Designing a minibinder for dynein light chain

An exposed protein strand poses a double chemical problem: its backbone offers hydrogen bonds that demand precise alignment, while the neighboring side chains form an uneven surface of oily and polar groups. The site here, on dynein light chain from bilaterian animals, is of this kind, and a 72-residue minibinder meets it by laying its third strand alongside a strand of the target. Every structure and effect below comes from comparing computed models of the complex, and none was measured.

Target sequence: MSDRKAVIKNADMSEEMQQDAVDCATQALEKYNIEKDIAAFIKKEFDKKYNPTWHCIVGRNFGSYVTHETKHFIYFYLGQVAVLLFKSG

Starting binder: PLFDYVQYDPETNLWVLVTRDEEVAEAMYDFLKELYKEGRVTALFFFVDVDEETGRTYYTIVFVPRDEGENQ

Predicted structure:
Amino acid sequence: MSDRKAVIKNADMSEEMQQDAVDCATQALEKYNIEKDIAAFIKKEFDKKYNPTWHCIVGRNFGSYVTHETKHFIYFYLGQVAVLLFKSG
Amino acid sequence: PLFDYVQYDPETNLWVLVTRDEEVAEAMYDFLKELYKEGRVTALFFFVDVDEETGRTYYTIVFVPRDEGENQ
Repeated sequence: MSDRKAVIKNADMSEEMQQDAVDCATQALEKYNIEKDIAAFIKKEFDKKYNPTWHCIVGRNFGSYVTHETKHFIYFYLGQVAVLLFKSG
Repeated sequence: PLFDYVQYDPETNLWVLVTRDEEVAEAMYDFLKELYKEGRVTALFFFVDVDEETGRTYYTIVFVPRDEGENQ
């Protein structure tokens, strides 16, 4: 398995869901090189496991997180790759 | 320009707005927060990032409007 370091910057979801997000991103990075494809993989897996509708942004470094109105999200780094994953609705 | 970068994904109805202007960012966030309270926005984030190479501060707003067809 690739030894990418996971750093969770902020989250509002269960530890199980946080671990699933990291695991899912790890699988996506092993499979895809294009950020849009990585994001699509993660979104699709979360839609299946945790119901629609999830959104995922990969590769955009948003920096420090300040505030949110959204429930069920995680913002983390996996190696040098930033991931924002959240449920809308 | 109000925003240095605007990205919209029509498949997910997701917007990303980036500006270097703190007042613009805060005003837009306050506006979107009211829309969120009214149910017109279903997700809203505000991020602050300092680019270590340039020393510039960037403000990023990520939001999803409710998909009722008015803007799509």

Each mutant carries one or more swaps in the template, meaning the best binder so far, which is replaced only when a mutant outranks it.

What does L44R+V64S do? In the binder's third strand, L44 rests against target E69 and hydrogen-bonds through its backbone to E69 and T70. In the fourth, V64 covers target H55 and F86.

Prediction: The mutant ranks lower, and its placement on the target is uncertain. Serine may be too small and polar to cover those rings, but the arginine could also be responsible.

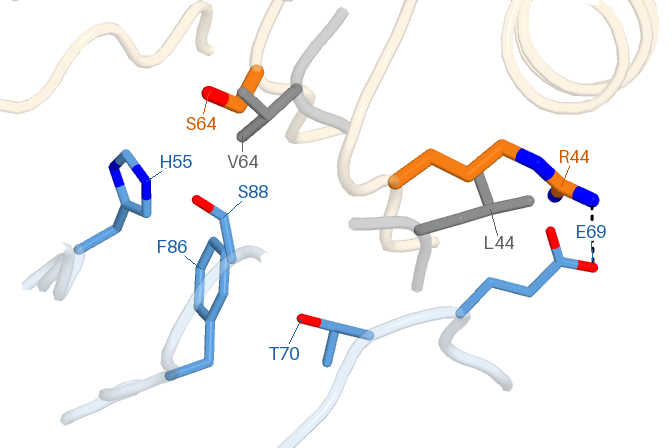
L44R+V64S near target H55, E69, T70 and F86, with old side chains in gray, new ones in orange and target residues in blue. Here and below, any dashes link polar atoms that lie close in one sampled model; a bond that most other predictions lack is treated as absent in the text.

How does D49L fare? Binder D49, in the third strand, lies against target F62 and G63.

Prediction: The ranking hardly moves, so the template stays. Leucine keeps only the contact with G63. Binder K33 gains a salt bridge to target E69, while binder Y29 and Y36 lose their hydrogen bonds to it, so gains and losses may cancel.

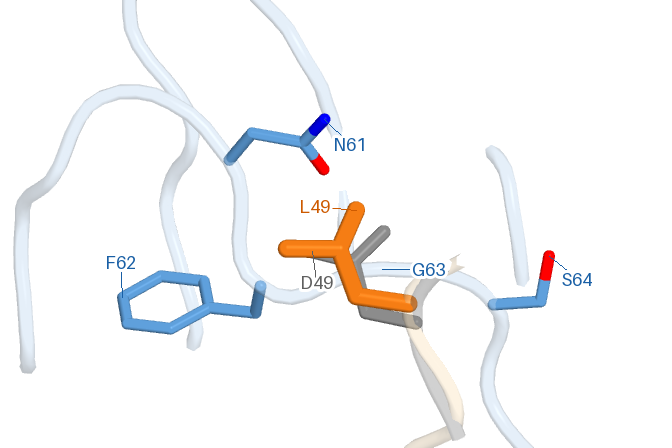
D49L beside target F62 and G63.

What comes of V18E+Y36Q+L44R+F47N? Binder V18, in the second strand, grazes target R60, while Y36 in the first helix and L44 both touch and hydrogen-bond to target E69. Binder F47, in the third strand, nestles among target F62, Y65, Y75 and L84.

Prediction: The calculation disfavors this set and settles on no reliable arrangement. Losing the phenyl ring from an oily pocket is a plausible cause, though the swaps cannot be separated here.

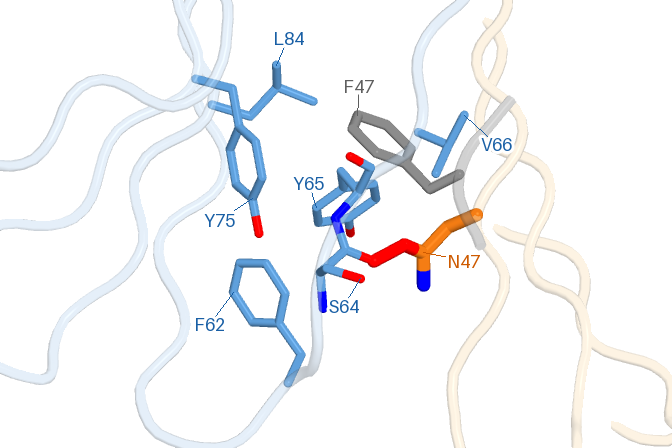
F47N among target F62, Y65, Y75 and L84.

What is the effect of F45W+T60F? Binder F45, in the third strand, fills a pocket lined by target H68, T70, F73, L84 and F86. Binder T60, in the fourth, touches target F62.

Prediction: The pair is expected to hurt, and no new contacts can be assigned with confidence. Both swaps add bulk, so crowding at either site is possible.

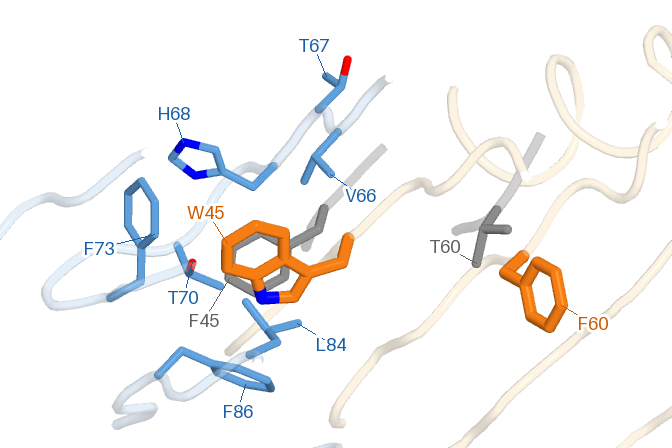
F45W+T60F with target H68, T70, F73, L84 and F86.

What happens with F47S alone? A small hydroxyl-bearing side chain replaces the ring that contacts target F62, Y65, Y75 and L84.

Prediction: The swap is computed to be unfavorable, leaving the complex poorly defined. Serine probably fills too little of this largely aromatic pocket, and its polarity may add to the cost.

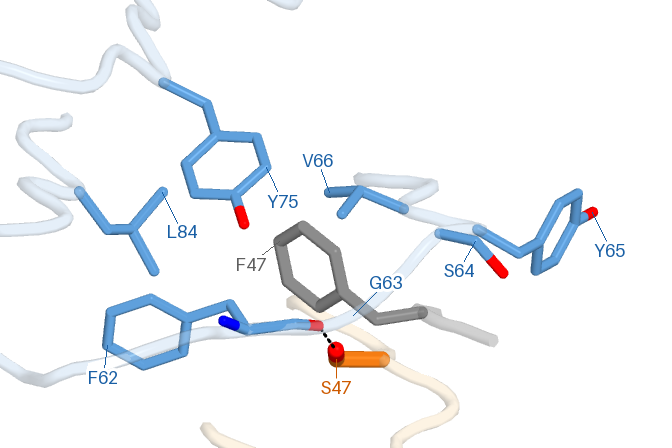
F47S with target F62, Y65, Y75 and L84 around it.

And F47A? Here the ring lying against those same target residues gives way to a methyl group.

Prediction: Alanine also ranks lower, again without a dependable placement. Since it is nonpolar, the result suggests that oily character is insufficient without the size or shape of the ring.

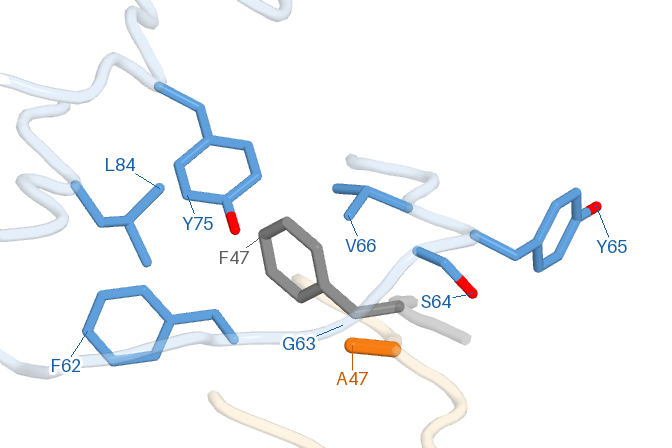
F47A facing target F62, Y65, Y75 and L84.

How does Y29L+V62F compare? Binder Y29, in the first helix, leans on target T67 and hydrogen-bonds to E69. Binder V62, in the fourth strand, meets target F62 and F86.

Prediction: It comes out about level and is not kept. The leucine makes no lasting contact, while the new phenylalanine reaches target I57, F62 and L84. Binder L14, in the second strand, lets go of target H55 and F86, so the packing seems to be redistributed with little net gain.

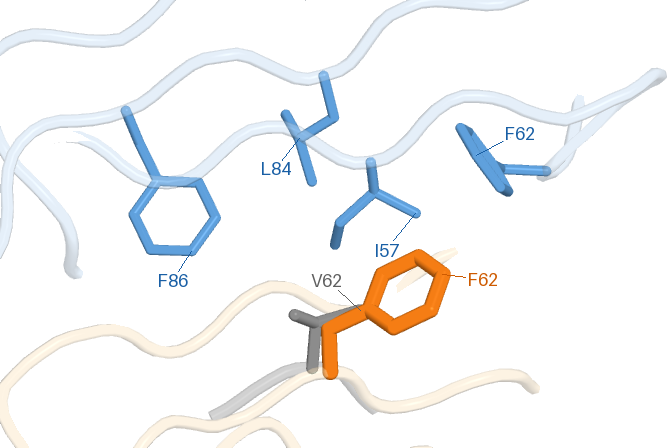
Binder swap V62F near target I57, F62, L84 and F86.

What does F47Y do? It adds a hydroxyl to the ring seated against target F62, Y65, Y75 and L84.

Prediction: Tyrosine is disfavored by the calculation, which yields no trustworthy arrangement. The hydroxyl may lack room or a hydrogen-bond partner. Together with serine and alanine, this points to a pocket closely matched to phenylalanine.

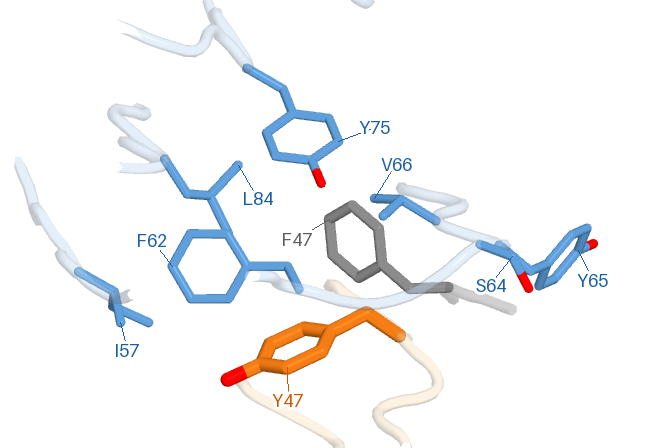
F47Y amid target I57, F62, Y65, Y75 and L84.

What about F45L? This puts a smaller, branched side chain in place of the ring touching target H68, T70, F73, L84 and F86.

Prediction: The swap is expected to help, and the mutant becomes the template. Leucine retains all those neighbors except L84. Nearby, binder T42 trades a hydrogen bond to target S88 for a backbone bond to G89, while binder Y29 and Y36 lose hydrogen bonds to target E69. A smaller oily group may let the strand settle more comfortably, which would also fit the result for the tryptophan-containing mutant.

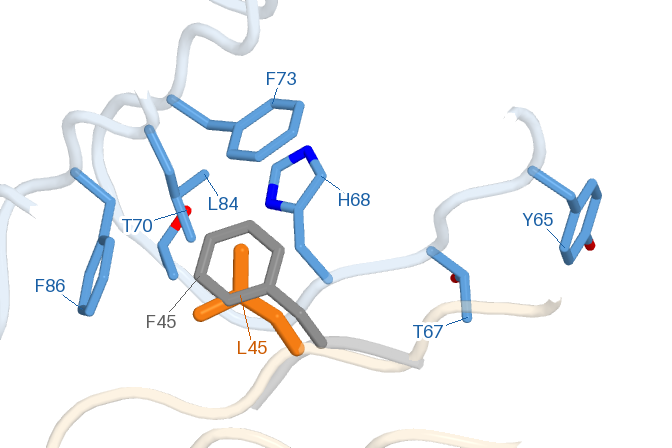
F45L among target H68, T70, F73 and F86.

How does K33N fare on this template? Binder K33, in the first helix, lies against target E69 and forms a salt bridge with it.

Prediction: The effect is computed to be roughly neutral, and lysine stays. Asparagine only brushes E69, while binder F47 picks up target F73. The salt bridge apparently adds little, perhaps because water competes for both charges.

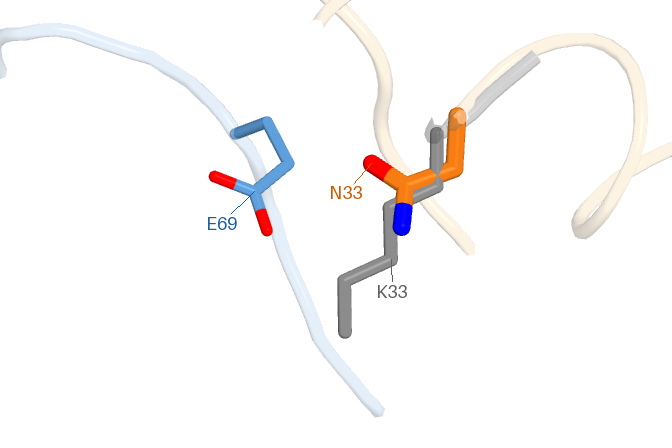
K33N next to target E69.

What follows from A43V? In the template, the methyl group of A43, on the binder's third strand, sits against target F86 and S88.

Prediction: The mutant ranks far lower and cannot be placed with confidence. So large an effect from a single modest swap suggests a tight space, where a branched side chain would push the paired strands apart.

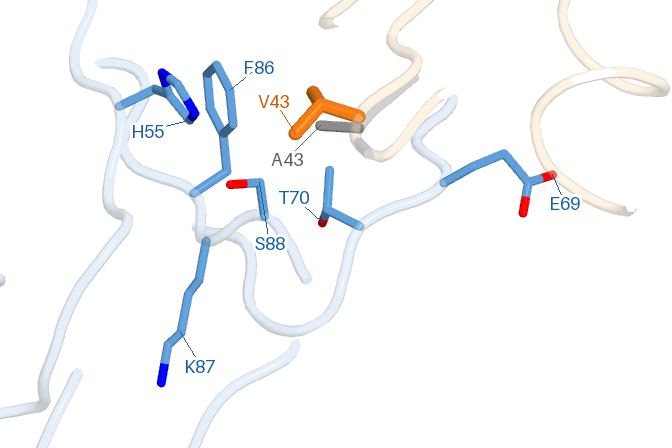
A43V beside target T70, F86 and S88.

What is the effect of V48L+V64Y? Binder V48, in the third strand, touches target Y65 and pairs with its backbone. Binder V64 covers target H55 and F86.

Prediction: This pair is computed to be strongly unfavorable, and the geometry of the complex is unresolved. Tyrosine may be too bulky, or leucine may support the strand less well than valine, whose branching near the backbone suits extended chains.

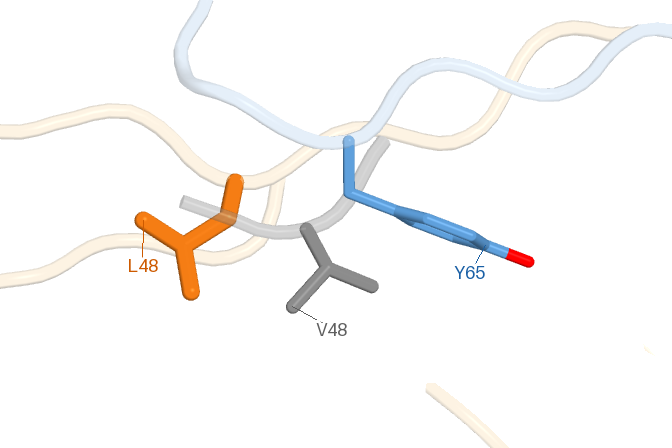
V48L alongside target Y65.

How does Y5D+T60I compare? Binder Y5, in the first strand, just reaches target R60, and binder T60 rests on target F62.

Prediction: These swaps are expected to hurt. Neither new residue holds a steady contact, so the aspartate forms no lasting salt bridge with R60. Binder L14 also loses target I57 and F86. Thinner hydrophobic packing may explain the decline, though which swap causes it is unclear.

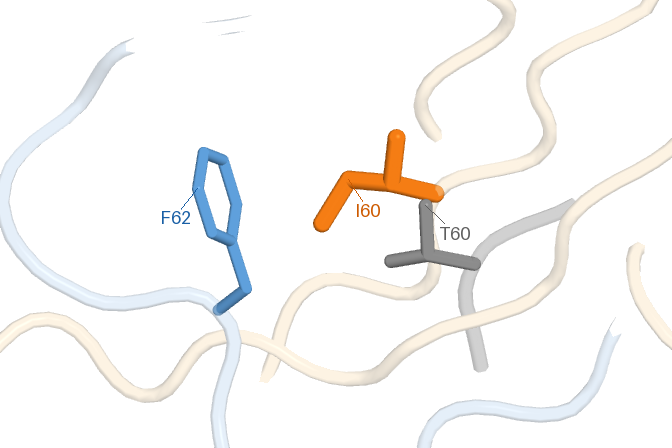
T60I near target F62.

What comes of Y36K+F46L+V62I+N71P? Binder Y36 leans on target E69, and binder F46, in the third strand, pairs with the backbone of target T67. Binder V62 touches target F62 and F86, while binder N71, in a loop, has no stable partner on the target.

Prediction: The calculation strongly favors this mutant, which becomes the template. The lysine stays against target E69. The leucine makes backbone bonds with target V66 and T67 and also packs against T67. The isoleucine keeps target F62, the proline finds no steady contact, and binder F47 gains target F73. Better seating of the paired strand is a reasonable inference, but no single swap can be credited.

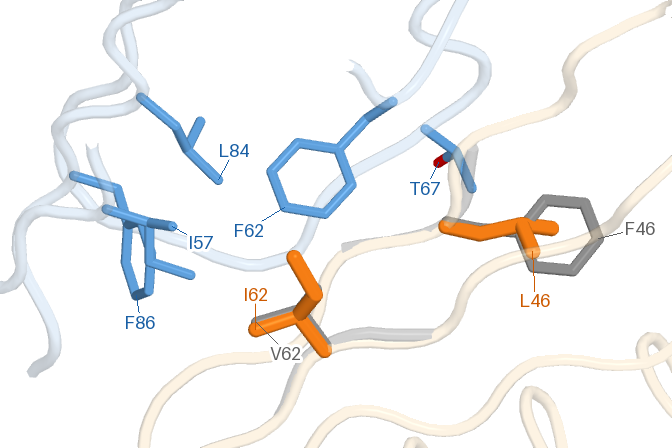
Binder swaps F46L+V62I with target I57, F62, T67 and F86.

What does Q7E+V24T do? Binder Q7, in the first strand, hydrogen-bonds to target R60. Binder V24, in the first helix, has no persistent contact with the target.

Prediction: The pair ranks higher and is carried forward. The glutamate forms a salt bridge with R60, and nearby binder D9 gains another with the target's K36. The threonine remains without a steady contact. Charge pairing is the likelier explanation, although Q7E is not tested alone.

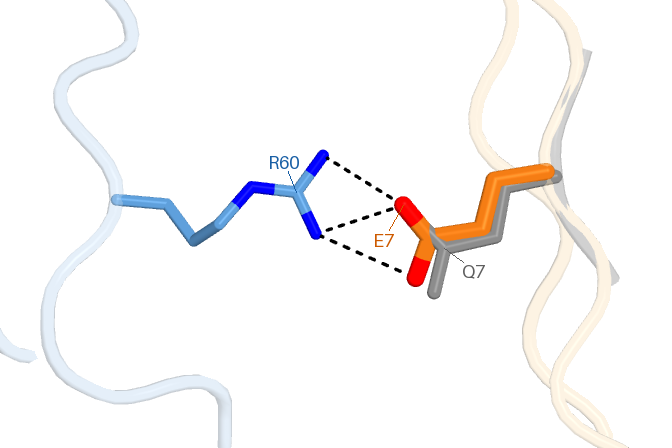
Q7E opposite target R60.

How does D9E+E11N+L44M+V64A fare? Binder D9 forms a salt bridge with the target's K36, which binder E11 skims from a loop. Binder L44 pairs with the backbone of target E69, and binder V64 covers target H55 and F86.

Prediction: The combination is computed to be unfavorable and is dropped. The glutamate preserves the salt bridge, the asparagine still only skims the lysine, and the methionine keeps the backbone bond while adding packing against E69. Alanine, however, loses target F86 and scarcely reaches H55 and S88. That lost cover is the most evident suspect, though it is not isolated.

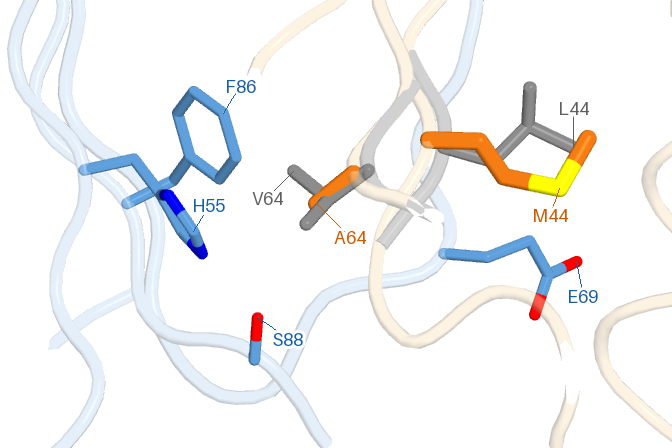
L44M+V64A near target H55, E69, F86 and S88.

The best design overall carries Q7E+V24T+Y36K+F45L+F46L+V62I+N71P. It ranks far higher than the start, and its interface is predicted with confidence.

Final binder: PLFDYVEYDPETNLWVLVTRDEETAEAMYDFLKELKKEGRVTALLLFVDVDEETGRTYYTIIFVPRDEGEPQ

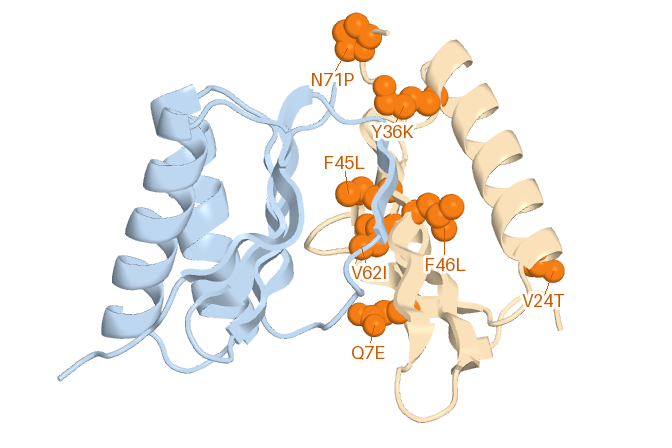
The whole final complex, with the target in pale blue, the binder in pale orange and side chains that differ from the start as orange spheres.

What, then, does this target want from a binder? The predictions favor a strand that pairs its backbone with the target's, joining binder L44, L46 and V48 to target E69, T67 and Y65. The side chains along that strand need the appropriate size. Single swaps support a small alanine at binder position 43, leucine over phenylalanine at 45, and phenylalanine at 47 for the pocket around target F62, F73, Y75 and L84.

Around that core, the evidence comes mostly from combined swaps and is less certain. The favored design has leucine at binder position 46, moderately sized branched residues at 60, 62 and 64 over target F62, H55 and F86, and acidic residues at 7 and 9 facing target R60 and K36. Binder positions 29, 33 and 49 appear more tolerant.

The predictions argue against valine at binder position 43 and against shrinking or hydroxylating the ring at 47. More tentatively, they discourage arginine at 44, tryptophan at 45, leucine at 48, larger oily groups at 60, and exchanging the valine at 64 for something smaller or much bulkier.